# Mutating a minibinder against an HtaA domain-containing protein

The target is an HtaA domain-containing protein from Actinomycetes.

Target sequence: MTENSNPTILSWSVKESLLQYVRALGEISYASGLVELGDELVWPLASDHHDADGVRIAEFSGAIHLRAHDGLLDIVIADPEVRVNETQGQLSVRTALDAPERVVIATLDGIESSASVLRAEVQVTAAGSAVFGANYPSGTRLSPLTIGSDRN

Starting binder: VEEEIREARRYLEELARRGDREVVAKHRRVFEEAAGMGPEAQRRRLRALLGTLRFLLMVAEEDARR

Predicted starting complex, target first:
């Protein structure tokens, strides 16, 4: 029996070293349903479908605000969206609560899929570097992400 | 304040040698804007900038080791 009734979530911690740094020296706030579960961030699903070309488009809700050094480190990540096929993908976000526009902040590669779980490596784009306040150059590796319904 | 200015300039020059123009440009702008503040505000802003620059250089150094 399949367990298609389990909600699909995104598990993605943005970048673990950044979170650890800001927890120690700054402030973190969560909004729009994003929760911290252990040391992971869990983003609730908003929509999940395939387009005509077979690309999976999964939208998640949630927001995190990371602030340190008097606001010189000031990062907002909201409502991540994953667009992915078997080999590559993109991660886009809103950069303020309720912002109308998305920025593609990262590319996805190293895709590993099973029936219920997709895992990908995440690397910052040039546009994503700006979203991280120019604190990470393009190509910086972020936390890997997992999309799935498995609770084990 | 003069010590903070000297240290911030030194860290900005080292960051510039790493080739990420956008990262350097943003933080150089923060440095330049601080000059328009009163002495106490400038000192505080430059100390925040120094914390950020040290973090960025630490990250860049870790990436280079890989």
């Amino acid at each position: 029996m399949t367990e298609n009734s389990n909600p699909t979530i995104l598990s993605w911690s943005v970048k673990e070293s950044l979170l650890q740094y800001v927890r120690a020296l700054g402030e973190i706030s969560y909004a729009s349903g994003l929760v911290e579960l252990g040391d992971e961030l869990v983003w609730p699903l908003a929509s999940d479908h395939h387009d005509a070309d077979g690309v999976r488009i999964a939208e998640f809700s949630g927001a995190i605000h990371l602030r340190a050094h008097d606001g010189l480190l000031d990062i907002v990540i909201a409502d991540p969206e994953v667009r992915v096929n078997e080999t590559q993908g993109q991660l886009s976000v809103r950069t303020a609560l309720d912002a109308p526009e998305r920025v593609v902040i990262a590319t996805l590669d190293g895709i590993e899929s099973s029936a219920s779980v997709l895992r990908a490596e995440v690397q910052v784009t040039a546009a994503g570097s700006a979203v991280f306040g120019a604190n990470y150059p393009s190509g910086t590796r972020l936390s890997p992400l997992t999309i799935g319904s498995d609770r084990n | 304040v003069e010590e903070e200015i000297r240290e911030a300039r030194r860290y900005l020059e080292e960051l510039a040698r790493r080739g990420d123009r956008e990262v350097v440009a943003k933080h150089r702008r923060v440095f330049e804007e601080a000059a328009g503040m009163g002495p106490e505000a400038q000192r505080r802003r430059l100390r925040a900038l120094l914390g950020t620059l040290r973090f960025l250089l630490m990250v860049a150094e870790e990436d280079a080791r890989r």

All structures and binding outcomes here are computed predictions, and none comes from an assay.

## T52->A

Is T52->A a gain-of-affinity mutation?

Prediction: Yes, computed affinity improves. In the binder's third helix, T52 only grazes target H69, L72 and N135, whereas alanine settles against H69 and L72. Losing the polar, branched side chain may improve both the fit and the helix. This mutant becomes the parent.

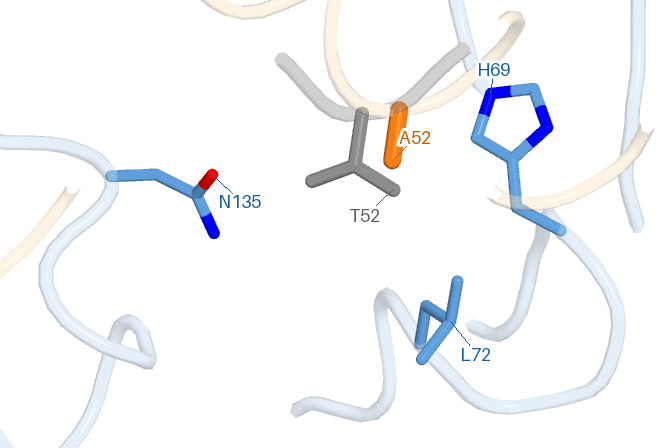
T52->A, with the old side chain gray, the new one orange, and target H69, L72 and N135 blue. Throughout, dashed lines are the polar contacts of just the one model drawn; the text counts only contacts that most of the models share.

## F55->I

Would the F55->I mutant outcompete the parent for the target?

Prediction: No, it is expected to lose by a wide margin. Binder F55, in helix 3, rests against target L18, Y21, L73 and N135. With isoleucine, no reliable binding arrangement emerges, which suggests that a smaller, branched side chain cannot replace the broad ring.

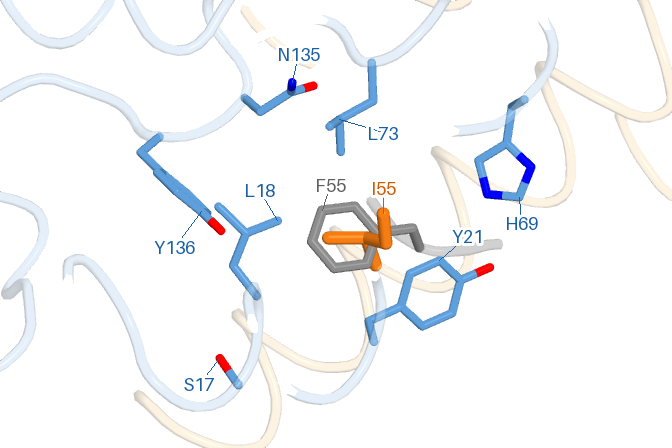
F55->I among target L18, Y21, L73 and N135.

## E62->N

Is E62->N favourable or unfavourable for binding?

Prediction: Unfavourable, as modelled. Late in helix 3, binder E62 hydrogen-bonds to target S17. The shorter, neutral asparagine makes no lasting contact, so reach, charge or both may matter.

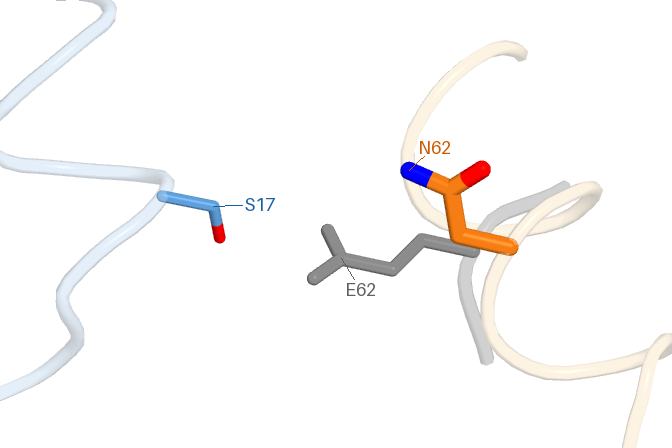
E62->N beside target S17.

## G51->Y/L56->R

How does G51->Y/L56->R compare with the parent in affinity?

Prediction: Its computed affinity falls short. In helix 3, the backbone of binder G51 hydrogen-bonds to target Y21 and H69. Tyrosine keeps the first bond but trades the second for packing against H69. Arginine retains leucine's contact with target N135 and also reaches P137. This pair alone cannot show which mutation is responsible.

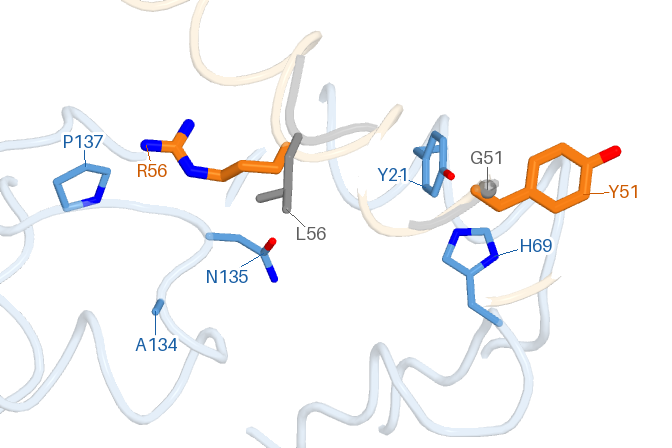
G51->Y/L56->R with target Y21, H69, N135 and P137.

## A52->D/L56->N

Does A52->D/L56->N raise affinity?

Prediction: No, modelled affinity drops. Binder D52 hydrogen-bonds to target H69 and N135, and binder N56 to the N135 backbone. However, target L72 loses its packing with binder positions 52 and 49, and the salt bridge from binder R45 to target D70 disappears. The new bonds, even with contacts gained elsewhere, may not repay those losses.

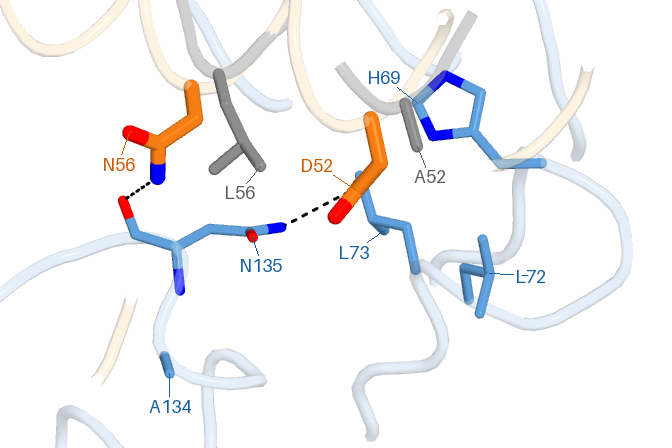
A52->D/L56->N with target H69, L72 and N135.

## A52->H

Would the A52->H mutant beat the parent to the target?

Prediction: Plausibly not; they look evenly matched in the model. Histidine keeps alanine's packing against target H69 and L72, adds L73 and hydrogen-bonds to N135. A larger residue can apparently fit here, but its extra contacts bring no clear benefit. The parent keeps A52.

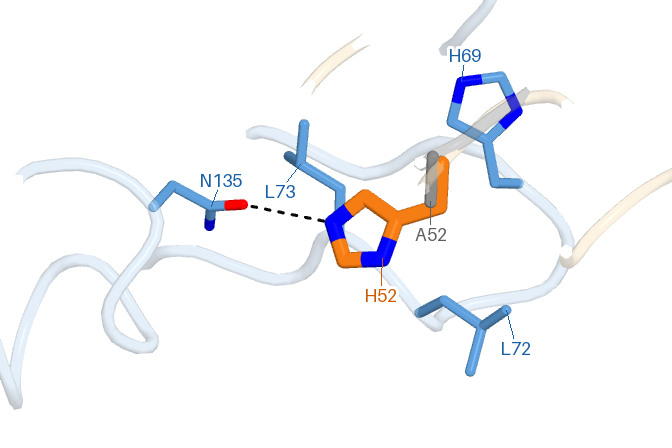
A52->H with target H69, L72, L73 and N135.

## V59->M

Does V59->M help or hurt binding?

Prediction: It is expected to hurt. Both residues touch target Y136 from helix 3, but in the mutant binder V23 loses target A134 and binder L56 loses target N135. The longer methionine may nudge this part of the interface apart.

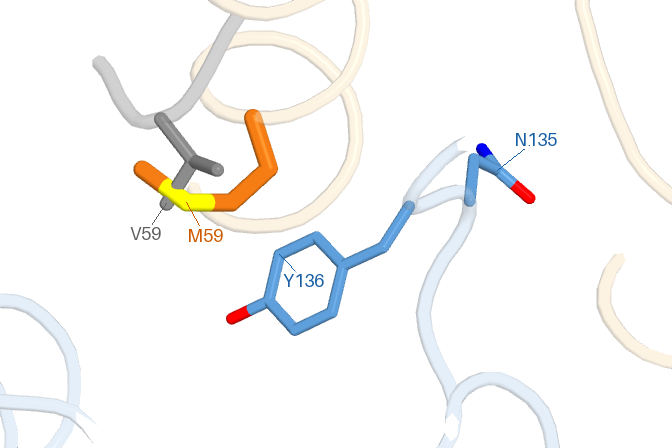
V59->M near target N135 and Y136.

## A52->N/E62->Y

Where does A52->N/E62->Y stand relative to the parent?

Prediction: Its expected affinity is lower. In the parent, A52 lies against target H69 and L72, and E62 bonds to target S17. The mutant cannot be placed on the target with confidence, so its contacts offer no explanation, and neither mutation can be singled out.

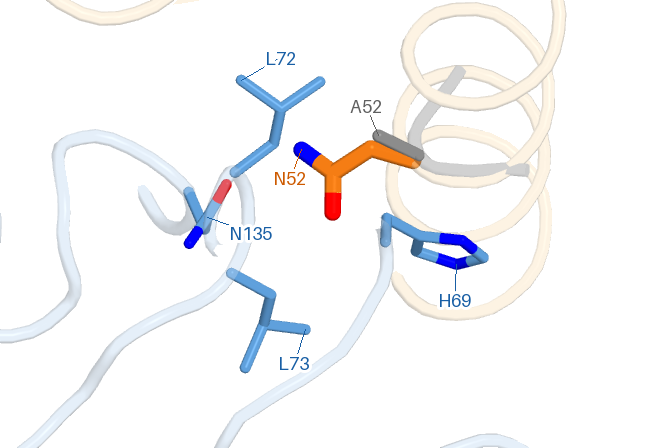
A52->N with target H69, L72, L73 and N135.

## A48->R

Does A48->R bring a gain in affinity?

Prediction: No, computed affinity falls sharply. Binder A48, in helix 3, sits against target H69, and the arginine mutant has no dependable bound structure. A long, charged side chain probably cannot be accommodated where a methyl group fits.

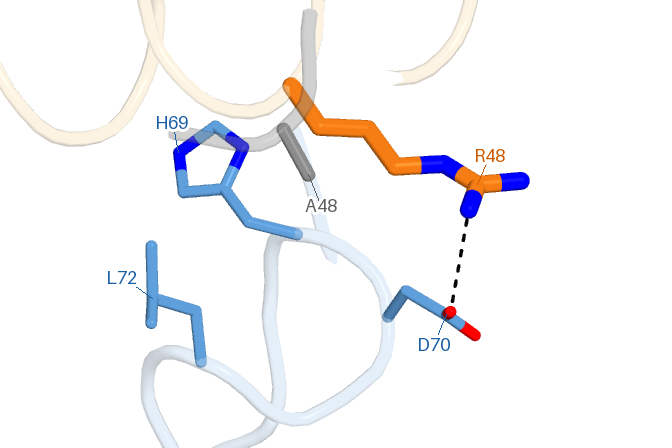
A48->R near target H69, D70 and L72.

## L56->S

Would the L56->S mutant win a competition with the parent?

Prediction: Yes, it is expected to win by a large margin. Leucine leans on target N135, whereas serine hydrogen-bonds to it. Binder D20, V23 and K26 also gain packing against target P137, N135 and G133, respectively, although binder R45 loses its salt bridge to target D70. A small hydroxyl group may suit the polar asparagine and let its loop approach more closely. This mutant becomes the parent.

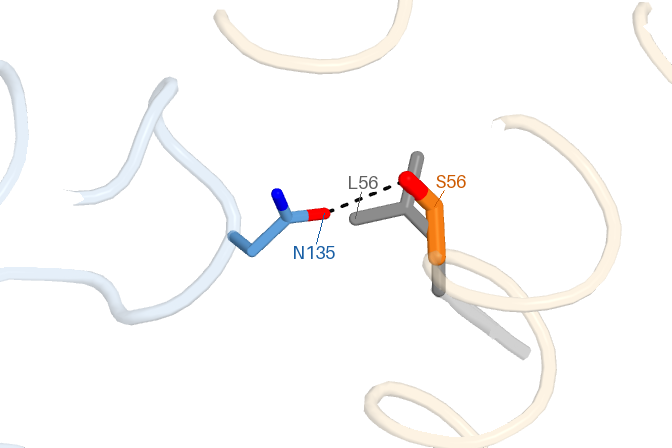
L56->S beside target N135.

## V23->P

Is V23->P good or bad for binding?

Prediction: Strongly unfavourable, as computed. Binder V23, in helix 2, touches target A134 and N135, but proline keeps only A134. Binder D20 also loses target P137, and binder K26 loses its hydrogen bond to the backbone of target G133. Proline's rigid backbone and missing amide hydrogen may distort this stretch.

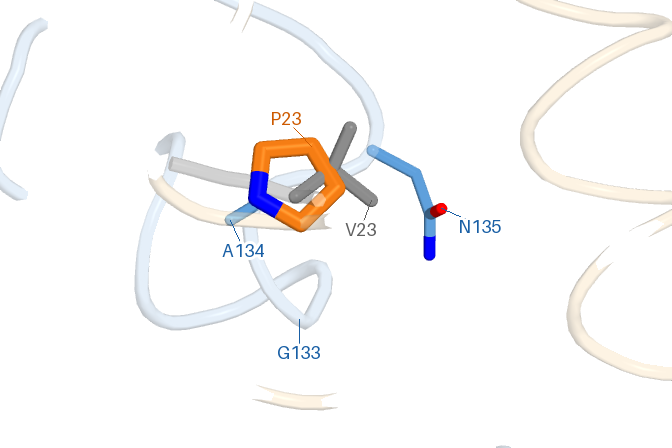
V23->P with target G133, A134 and N135.

## D20->Q/D63->E

How does the affinity of D20->Q/D63->E compare with the parent's?

Prediction: The mutant is modelled to outperform it. In helix 3, binder D63 only brushes target P137, while the longer E63 forms a salt bridge with target K15. In a binder loop, Q20 has less contact with P137 than D20 does. Binder E62 also regains its hydrogen bond to target S17. The salt bridge is a plausible contributor, but neither mutation is tested alone. Both are carried into the new parent.

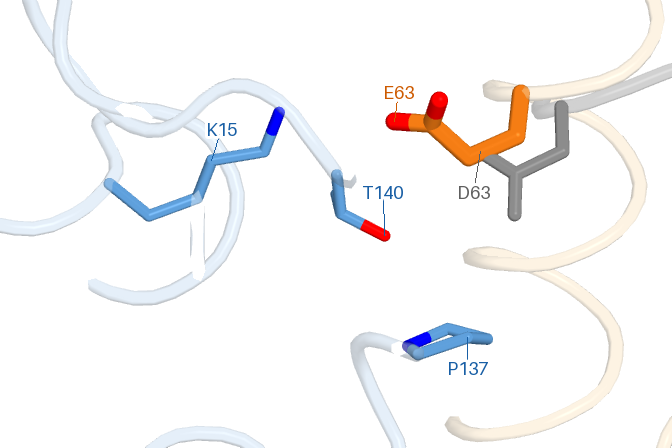
D63->E with target K15, P137 and T140.

## R45->T

Is R45->T an affinity-raising mutation?

Prediction: No, computed affinity is about the same. Binder R45, in helix 3, lies against target L72, while threonine has no persistent partner. That contact seems dispensable, though the parent keeps R45.

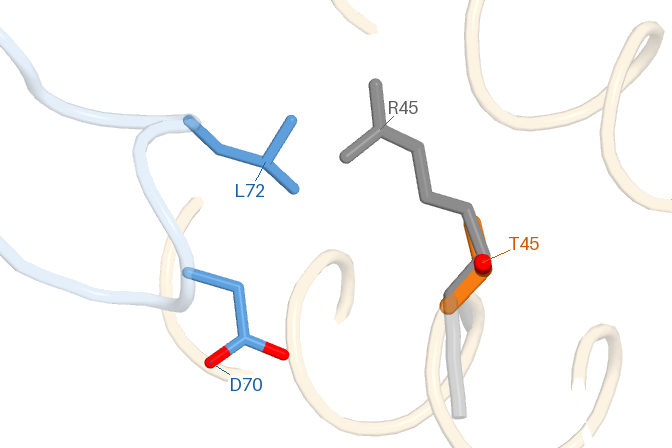
R45->T near target D70 and L72.

## A25->E

Would the A25->E mutant outcompete the parent?

Prediction: Probably not; their modelled binding is similar. Neither residue at this helix 2 position makes steady contact with the target, which likely explains why the added charge matters little. A25 stays.

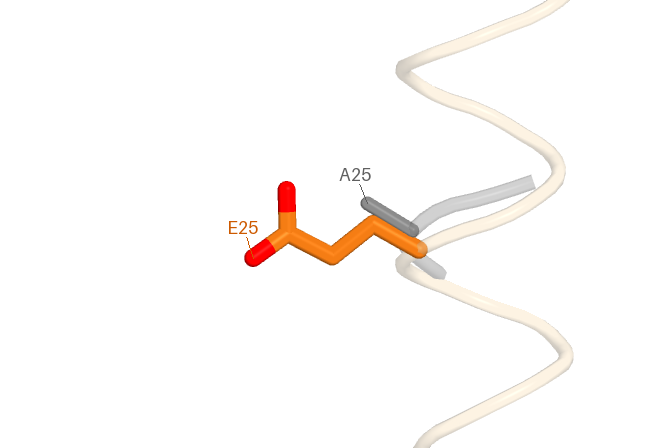
A25->E, with no target residue close enough to draw.

## A52->E

Is A52->E favourable or unfavourable for binding?

Prediction: Highly unfavourable in the model. Glutamate keeps the contacts with target H69 and L72, adds L73 and hydrogen-bonds to its backbone. Target L72 meanwhile exchanges contact with binder L49 for binder A48. Since histidine is tolerated here, the cost of burying a negative charge is a likelier cause than size alone.

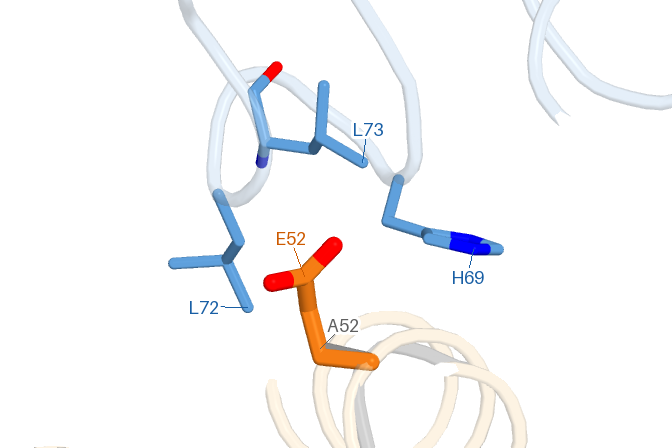
A52->E with target H69, L72 and L73.

## E62->D

How does E62->D measure up to the parent in affinity?

Prediction: It is expected to match the parent closely. Aspartate loses the hydrogen bond to target S17, as the less successful asparagine does, so contacts do not explain their different outcomes. Negative charge may matter more than the bond, although the two mutants have different parents. E62 stays.

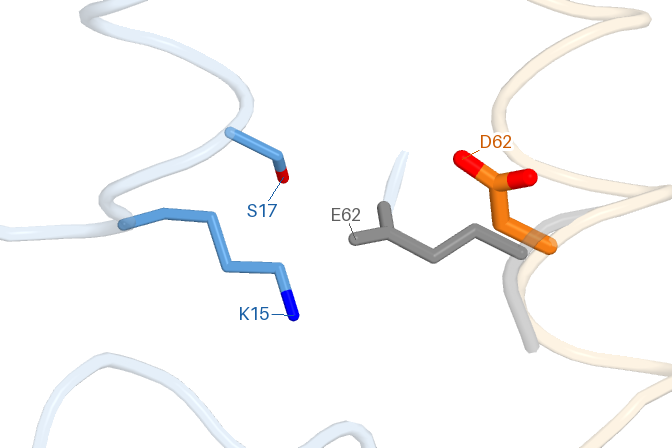
E62->D near target K15 and S17.

## G51->Y

Does G51->Y on its own improve affinity?

Prediction: No, it reduces computed affinity. Tyrosine again preserves the backbone hydrogen bond to target Y21 and replaces the one to target H69 with packing. Glycine probably allows a closer approach of the helix. This mutation could account for the loss with G51->Y/L56->R, leaving arginine's effect unresolved.

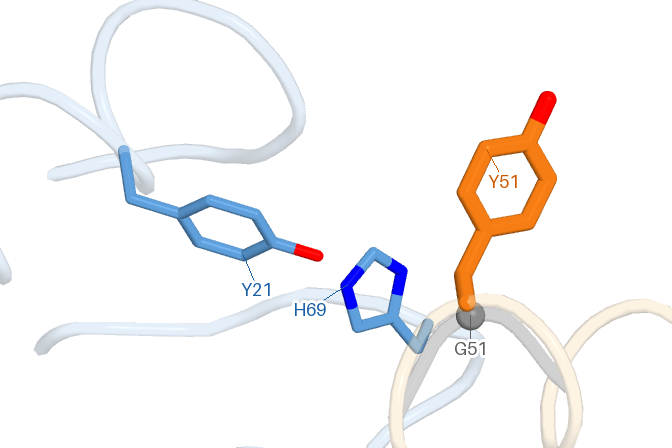
G51->Y with target Y21 and H69.

## What this target wants from a binder

The best design carries D20->Q/T52->A/L56->S/D63->E and is predicted to bind far better than the starting binder.

Its sequence: VEEEIREARRYLEELARRGQREVVAKHRRVFEEAAGMGPEAQRRRLRALLGALRFSLMVAEEEARR

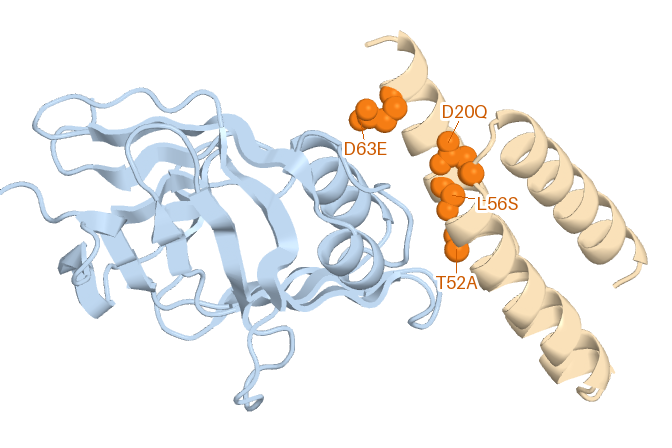
The final complex, with the target pale blue, the binder pale orange and the side chains that differ from the start as orange spheres.

The predictions favour an interface carried mainly by binder helix 3, with small residues at 48, 51 and 52 facing target H69 and an aromatic F55 against target L18, Y21, L73 and N135. They prefer serine to leucine at 56, where it bonds to target N135, and valine to methionine at 59, beside target Y136. From helix 2, binder V23 and K26 hold the target loop from G133 to N135. Acidic residues at binder 62 and 63 appear to suit target S17 and K15, although the evidence for E63 comes only from a double mutant. Binder positions 25 and 45 tolerate the mutations tried.

The predictions argue against bulk at binder 48 or 51, negative charge at 52, loss of the ring at 55 and proline at 23. Extra contacts do not guarantee better predicted binding, especially when making them appears to bury a charge.